The target is the ancillary SecYEG translocon subunit from Pseudomonadota, possibly a single domain of it. The site is a broad, mostly helical surface that mixes nonpolar, polar and charged side chains.

Target sequence: MIMAENDKLLGVHVAEDDDAQRLRVWWKKNGMGIVAGVAIGILGVGGFKGWQAYTENRALSASDVFQEMLAYDESGAIERASNSAQILIKDYRATPYGDLAYLMIAKLAKQKGDLSNAMEALTNVMTKSKDPAMGQLARLRLSQVKLLAGDLERAHELATTDDVGGFESEFSEILGDVLLAQHKYSDAAEAFDRALQALAPASSSRALLTSKRNYARSVGNNQ

The starting design is a 63-residue minibinder: MKIKITKEQYEKLQEARFDSDLKNLKKVLKNSKEIYTEDQVIDFLAEVFLDFYPDDLVFEVED

Predicted structure:
């Protein structure tokens, strides 16, 4: 039986018809899902871009207040510097300058000997900052203030976070200082070793950290 | 209790702390070029960050 010409036309028609039918059926079954997925993707990008523009505009407005805060502090106008910091906290808390304003408040409180208010400001940044690195910085400073206040147990707890990020050397150093104050000399030596390991090879603080480590080892070995 | 250091050693420690804090603070602030200038970041570090180190508890600085 000879099927050459009809099979060629039927083969092409059937093949094109099969492919077109499969696409048409697939589209009817799945096309609304694809349209919805594309629409959600467009709305997601638009929402992200809009949020990004909003946050950038807020940050630009806060920059002027931050410049005034720094200028007042530098000139010794401490109460005006505090007032500028309060504006950033009240009206621009969600910007990076809001976190920096809390750090200025902590510094001004510490200078007055008001360690309670210094700790309160640093705790706010540590727990509420949207920037993890800013939270880590506040945790480091809070550990330092707790050591200054003689609260060695809380200073130790703050210094032993697994979330050290870019502050590995600084956290290890303050932990070593706290452990020294606790008379835990072997543990202090280990903390100072970690601080040395996290330092850049050319850091000028290496000799001093080495002196701290050697002191702690010497006292620890004699026990 | 206190570690005895020279004034020169202490100044080098403060320089290293400043450089580390500057690097980290710039990382925090890098997402907005209109939020800060280099001078603002340097001034903030000088006024705020170095004051928190508990150096009086740890060091006796000698001339």
């Amino acid at each position: 039986m000879i099927m050459a010409e009809n099979d060629k036309l039927l083969g092409v028609h059937v093949a094109e018809d099969d492919d077109a039918q499969r696409l048409r059926v697939w589209w009817k079954k799945n096309g609304m899902g694809i349209v919805a997925g594309v629409a959600i993707g467009i709305l997601g990008v638009g929402g992200f871009k809009g949020w990004q523009a909003y946050t950038e505009n807020r940050a630009l407005s806060a920059s002027d207040v931050f410049q005034e805060m720094l200028a007042y502090d530098e000139s010794g106008a401490i109460e005006r510097a505090s007032n500028s910091a309060q504006i950033l906290i009240k009206d621009y808390r969600a910007t990076p300058y809001g976190d920096l304003a809390y750090l200025m408040i902590a510094k001004l409180a510490k200078q007055k000997g008001d360690l309670s208010n210094a700790m309160e400001a640093l705790t706010n940044v540590m727990t509420k900052s949207k920037d993890p690195a800013m939270g880590q910085l506040a945790r480091l400073r809070l550990s330092q203030v707790k050591l200054l206040a003689g609260d060695l147990e809380r200073a130790h707890e703050l210094a032993t976070t697994d979330d050290v990020g870019g502050f590995e050397s600084e956290f290890s150093e303050i932990l070593g200082d706290v452990l020294l104050a606790q008379h835990k000399y072997s543990d202090a030596a280990e903390a100072f070793d970690r601080a040395l390991q996290a330092l850049a090879p050319a850091s000028s603080s290496r000799a001093l950290l080495t002196s701290k480590r050697n002191y702690a080892r010497s006292v620890g070995n004699n026990q | 209790m206190k570690i005895k250091i020279t004034k020169e050693q202490y100044e080098k420690l403060q320089e290293a702390r400043f450089d580390s804090d500057l690097k980290n603070l710039k990382k925090v602030l890098k997402n907005s070029k209109e939020i800060y200038t280099e001078d603002q970041v340097i001034d903030f570090l000088a006024e705020v960050f170095l004051d928190f180190y508990p150096d009086d508890l740890v060091f006796e600085v000698e001339d």

All structures and binding effects here are computed predictions, not measurements. Each candidate makes swaps in the template, the best design so far, and is compared with it. The first template is the starting design, which has no reliable pose on the target.

## Candidate 1: E47P and D51P

With E47P and D51P, the design ranks lower and the template stays. Neither version docks convincingly, so contacts cannot explain the result. Binder position 47 is in the second helix and 51 in the following loop; proline lacks a backbone NH and may disturb that helix.

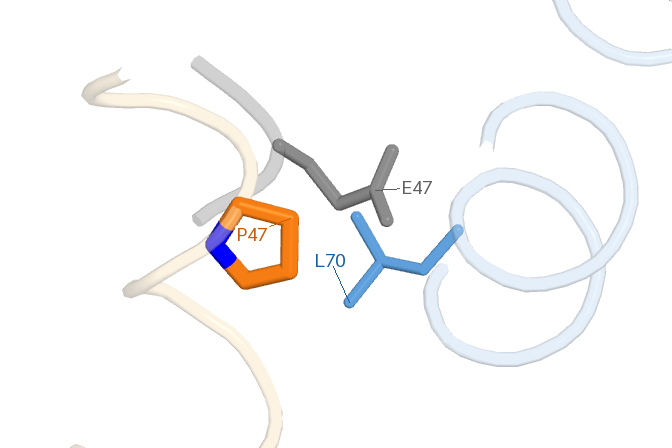
E47P near target Leu70, with the old binder laid onto the new pose; in close-ups the old side chain is gray, the new one orange and target residues blue. Only one of the repeated predictions is pictured each time, with dashes for its possible hydrogen bonds; the description keeps to bonds found in a majority of the models.

## Candidate 2: T37N and Q40E

Together, T37N and Q40E rank far higher, and both enter the template. A credible pose appears, with binder Asn37, in a loop, hydrogen bonding to target Tyr97, and binder Glu40, in the second helix, to target Gln67. These polar pairings may help locate the binder, though neither swap can be credited separately.

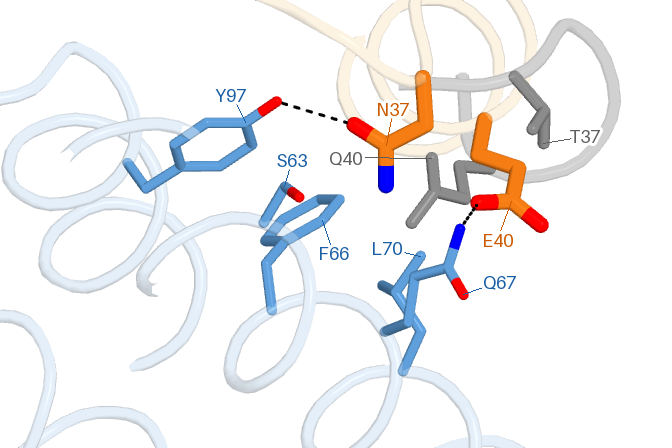
Q40E and T37N with target Ser63, Phe66, Gln67, Leu70 and Tyr97.

## Candidate 3: Y36E

Y36E is predicted to strengthen binding greatly and is carried forward. In the binder's loop, Tyr36 lies against target Ala59 and Leu60, whereas Glu36 rests on Ser63. The backbone hydrogen bond to target Tyr97 survives.

Farther away, binder Ser20 gains hydrogen bonds to target Ser204 and Ser205, and binder Leu25 meets target Phe167, while binder Glu34 leaves target Thr55 and Ala59. Removing the bulky ring may let the whole binder seat better.

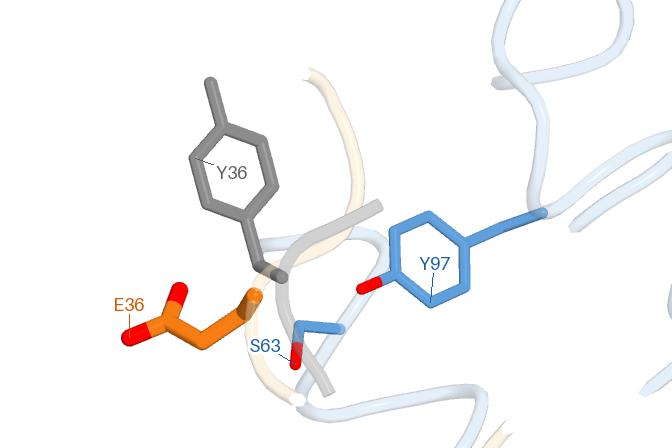
Y36E with target Ser63 and Tyr97, the old binder laid onto the new pose.

## Candidate 4: V28M and V48W

The pair V28M and V48W is far inferior by the score and is dropped. In the binder's first helix, Met28 keeps target Phe167 and trades Gly166 for Ala133 and Met134. In the second, Val48 touches only target Lys107, while Trp48 also reaches Leu103, Leu122, Leu137 and Arg141, hydrogen bonding to the Leu103 backbone.

The pose shifts, however, and binder Ser20 loses its bonds to target Ser203, Ser204 and Ser205. The added bulk appears to buy local packing at the expense of the overall fit.

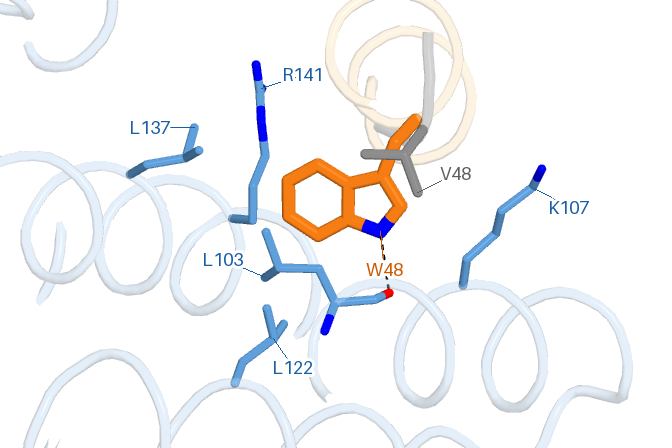
V48W with target Leu103, Lys107, Leu122, Leu137 and Arg141.

## Candidate 5: E34G and V48A

Predicted binding is improved by E34G and V48A, which join the template. Binder loop residue Glu34 rests on target Pro96, which Gly34 only grazes, and Ala48 keeps valine's contact with target Lys107. Binder Ser32 gains a hydrogen bond to target Asp131 and binder Asn37 recovers its bond to target Tyr97, although some packing along the second helix is lost. A more flexible loop or alanine's preference for helices could be responsible.

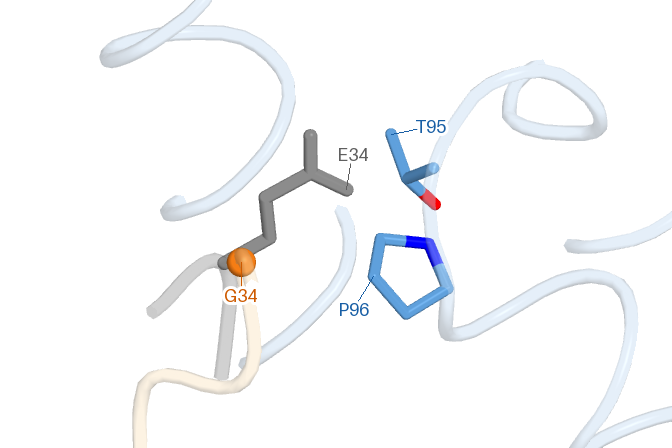
E34G with target Thr95 and Pro96.

## Candidate 6: I35L and P54M

I35L with P54M leaves predicted binding essentially unchanged, so the template stands. Both are binder loop positions. Leu35 lies on target Pro96 as isoleucine does, and Met54 keeps target Leu147 while exchanging Asp177 for Leu148. Similar nonpolar contacts seem to serve equally well.

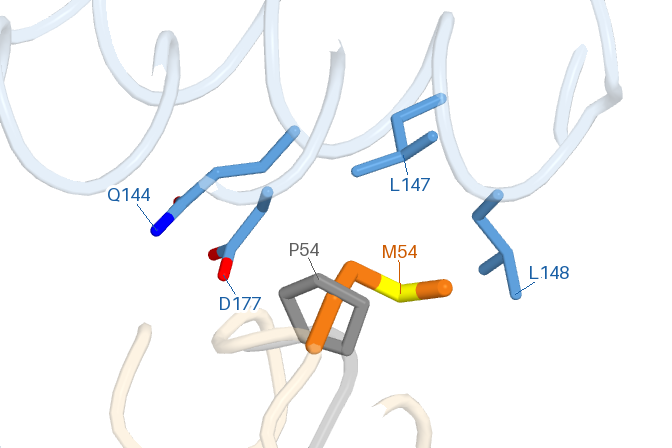
P54M with target Gln144, Leu147, Leu148 and Asp177.

## Candidate 7: F44Y and F52M

F44Y and F52M are predicted to weaken binding and are not kept. Binder Phe44, in the second helix, sits among target Phe66, Leu70, Leu103 and Met104. Tyr44 trades Leu103 for Leu100 and hydrogen bonds to the target backbone, but brings a hydroxyl into a greasy patch.

In the binder's following loop, Phe52 spans target Lys107, Lys110, Arg141, Gln144 and Val145; Met52 loses Lys107 and Arg141. A flat ring probably suits those long side chains better, but either swap could cause the decline.

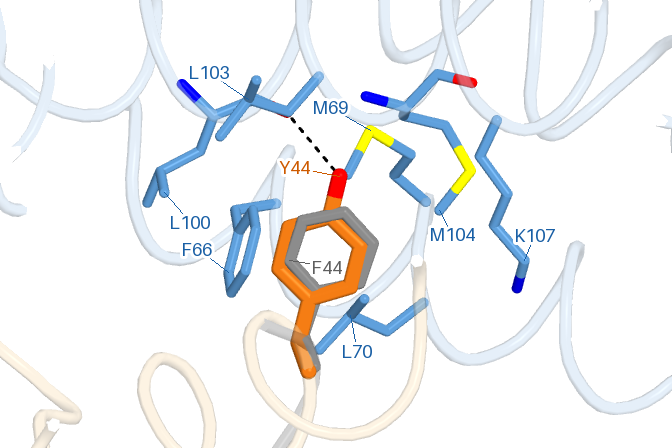
F44Y with target Phe66, Met69, Leu70, Leu100, Leu103, Met104 and Lys107.

## Candidate 8: A48K and F49E

A48K plus F49E ranks lower, leaving the template in place. In the binder's second helix, Lys48 gives up alanine's contact with target Lys107 and merely brushes Lys110. Glu49 lies against target Lys107, abandoning the phenylalanine's partners Leu103 and Arg141. The salt bridge from binder Asp51 to target Lys110 also goes. Lost nonpolar packing and a positive charge near target lysines are both plausible costs.

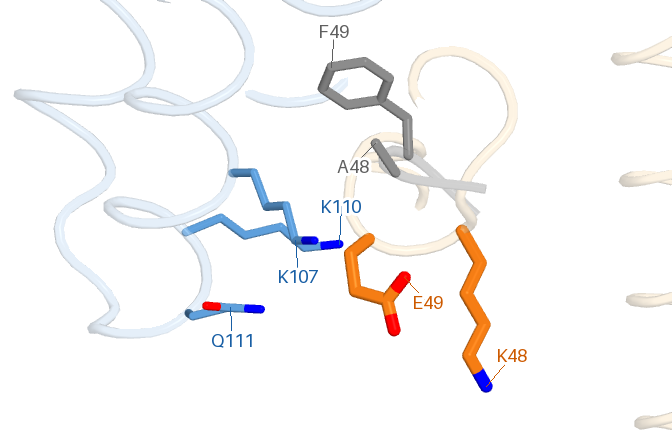
F49E and A48K with target Lys107, Lys110 and Gln111, the old binder laid onto the new pose.

## Candidate 9: E47I and L57I

The swaps E47I and L57I rank level with the template and are set aside. Binder Ile47 has no stable partner, losing glutamate's salt bridge to target Lys107 but also its unfavorable closeness to Asp73. Those effects may cancel. In the binder's late loop, Ile57 keeps target Asp177 and Leu180 and exchanges Ala181 for Leu147.

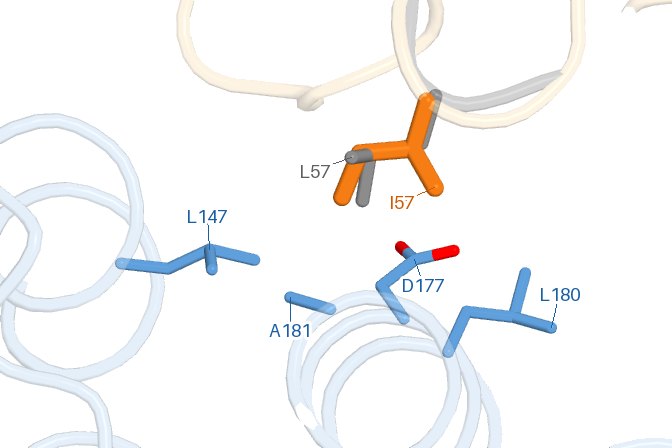
L57I with target Leu147, Asp177, Leu180 and Ala181.

## Candidate 10: F49I

On its own, F49I reduces predicted binding, and the template retains phenylalanine. Binder Ile49 still touches target Arg141 but meets Leu137 in place of Leu103. Binder Glu47 and Asp51 lose their salt bridges to target Lys107 and Lys110, and binder Tyr53 its hydrogen bond to target Arg141. Since a nonpolar replacement falls short, the ring's shape probably matters, perhaps by positioning its neighbors.

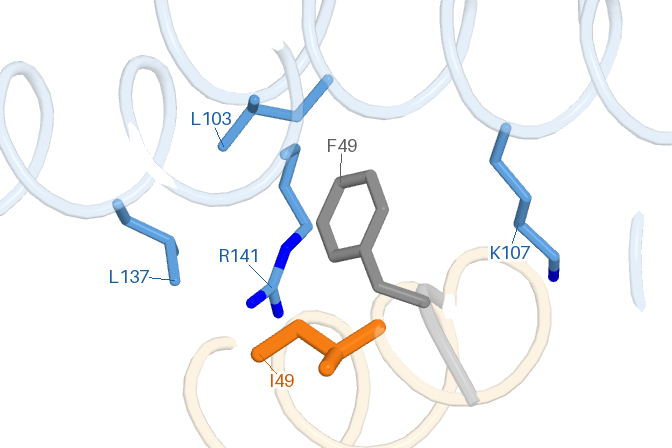
F49I with target Leu103, Lys107, Leu137 and Arg141.

## Candidate 11: K33Y and F44L

Combining K33Y and F44L ranks far lower, and neither is adopted. Binder loop residue Tyr33 settles on target Pro96, which lysine hardly reaches. Binder Leu44 keeps only target Met104, losing Phe66, Leu70 and Leu103, and the distant salt bridge from binder Arg17 to target Glu173 disappears. An underfilled hydrophobic patch is the likelier cause, although F44L is not tested alone.

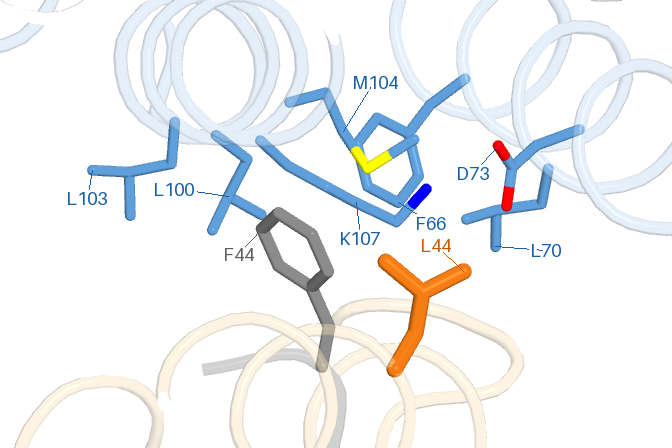
F44L with target Phe66, Leu70, Asp73, Leu100, Leu103, Met104 and Lys107.

## Candidate 12: E36D and L57M

Predicted binding is about the same with E36D and L57M, so the template continues. The shorter binder Asp36 leaves target Ala59 and Leu60 but hydrogen bonds to Ser63 and keeps the backbone bond to Tyr97. Binder Met57 holds target Asp177 and Ala181 but not Leu180. The hydrogen bonds of binder Asn37 and Glu40 vanish too, suggesting that this more developed interface can spare them.

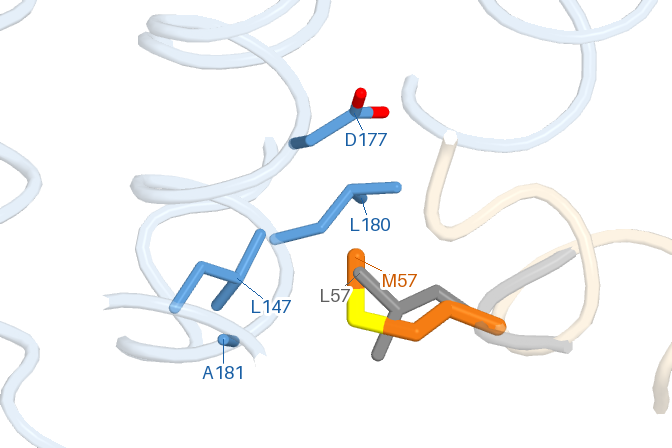
L57M with target Leu147, Asp177, Leu180 and Ala181.

## Candidate 13: A16N and Y53H

A16N and Y53H make no real difference to the ranking and are not retained. In the binder's first helix, Asn16 matches alanine's packing and backbone hydrogen bond to target Ser204. Binder loop residue His53 bonds to target Gln144, replacing tyrosine's bond to Arg141 and contact with Glu173. One polar partner may substitute for another here.

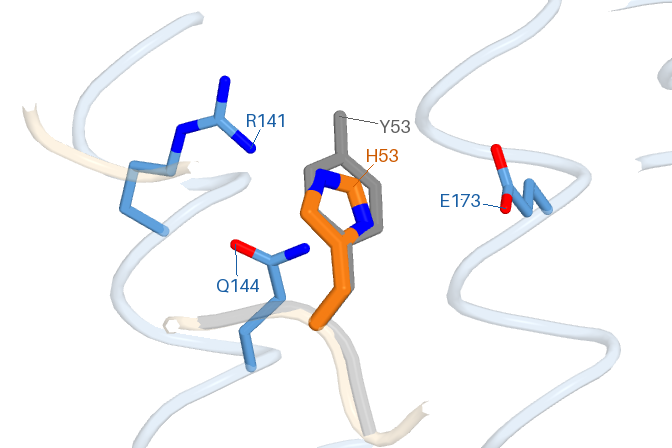
Y53H with target Arg141, Gln144 and Glu173.

## Candidate 14: P54V

P54V ranks alongside the template, which keeps its proline. Like methionine earlier, binder Val54 touches target Leu147 and Leu148 rather than Leu147 and Asp177. The loop apparently does not depend on proline's rigidity and accepts nonpolar side chains of several shapes.

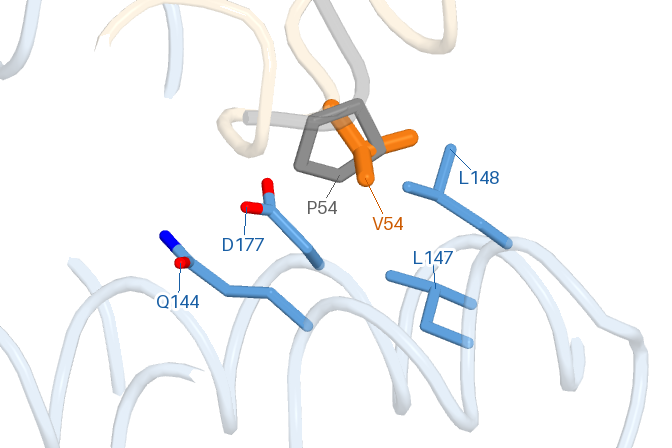
P54V with target Gln144, Leu147, Leu148 and Asp177.

## Candidate 15: R17M and L57A

With R17M and L57A, predicted binding is reduced, and both are discarded. In the binder's first helix, Arg17 forms a salt bridge with target Glu173, despite the like charge of Lys212 nearby; Met17 just lies against target Leu208. Binder Ala57 loses target Asp177, Leu180 and Ala181 and only skims Tyr215. The missing charge pair, the missing bulk or both may account for the drop.

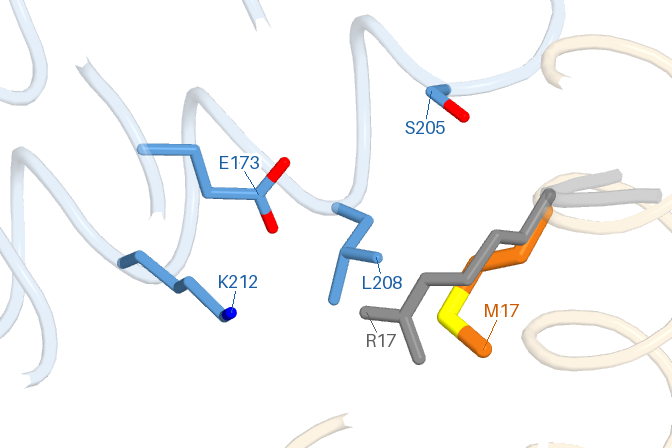
R17M with target Glu173, Ser205, Leu208 and Lys212.

## Candidate 16: E36Q and P54M

E36Q with P54M is neither superior nor inferior by the score, and the template holds. Binder Gln36 reproduces glutamate's contacts with target Ala59, Leu60, Ser63 and Tyr97, while Met54 again meets target Leu147 and Leu148. Negative charge at binder position 36 therefore looks unnecessary, which fits the idea that Y36E helps by removing the ring.

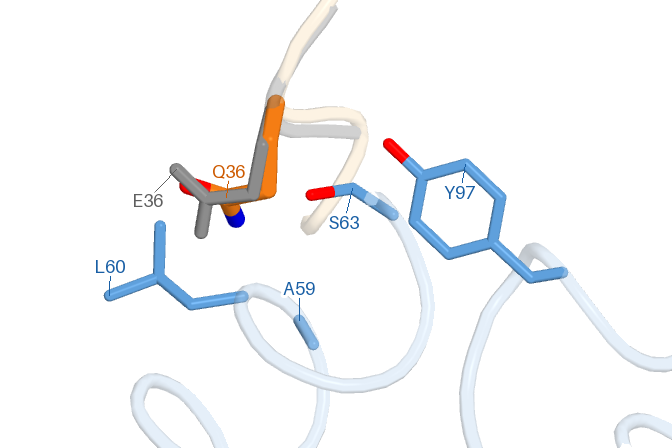
E36Q with target Ala59, Leu60, Ser63 and Tyr97.

## Candidate 17: K2I and N37I

K2I and N37I rank lower and are left out. Near the binder's N-terminus, lysine and isoleucine alike make only glancing contact with target Tyr215. Binder Ile37 loses asparagine's hydrogen bond and packing with target Tyr97, and neighboring Glu36 slips off target Ala59 and Leu60. Since candidate 12 tolerates losing that bond, a poorer fit of the whole loop may matter more.

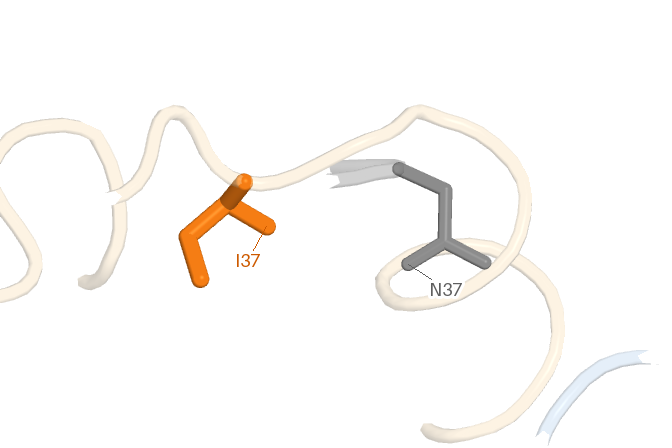
N37I, with the old binder laid onto the new pose and no target residue close enough to draw.

## What this target wants

The best design is candidate 5, carrying E34G, Y36E, T37N, Q40E and V48A. It ranks far higher than the start and has a confidently predicted interface.

Final sequence: MKIKITKEQYEKLQEARFDSDLKNLKKVLKNSKGIENEDEVIDFLAEAFLDFYPDDLVFEVED

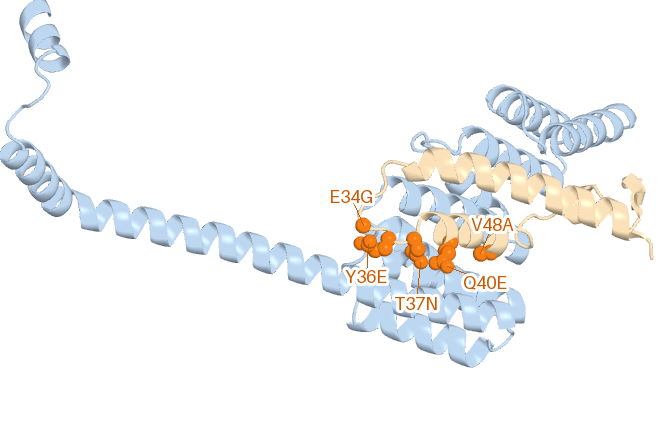
The final complex, with the target pale blue, the binder pale orange and side chains that differ from the start as orange spheres.

The predictions favor an aromatic core on the binder: Phe44 against target Phe66, Leu70, Leu103 and Met104, Phe49 between target Leu103 and Arg141, and Phe52 across target Lys107, Lys110 and Arg141. Only Phe49 is supported by a single swap. Binder position 48 seems best kept small.

Near target Ser63, Gln67 and Tyr97, they favor a polar binder segment, with glutamate, aspartate or glutamine at 36, asparagine at 37 and glutamate at 40, preceded by glycine at 34. Across the site, the better designs keep binder Arg17 paired with target Glu173 and binder Ser20 bonded to the target's serines at 203 to 205. Binder positions 54 and 57 accept various medium-sized nonpolar residues, and 16, 35 and 53 show some latitude.

The predictions argue against tyrosine at binder position 36 and against replacing the core phenylalanines. With less certainty, because the swaps come in pairs, they also disfavor tryptophan or lysine at 48, isoleucine at 37, alanine at 57 and proline in the second helix. Extra local contacts appear to be of little use when they displace the rest of the binder.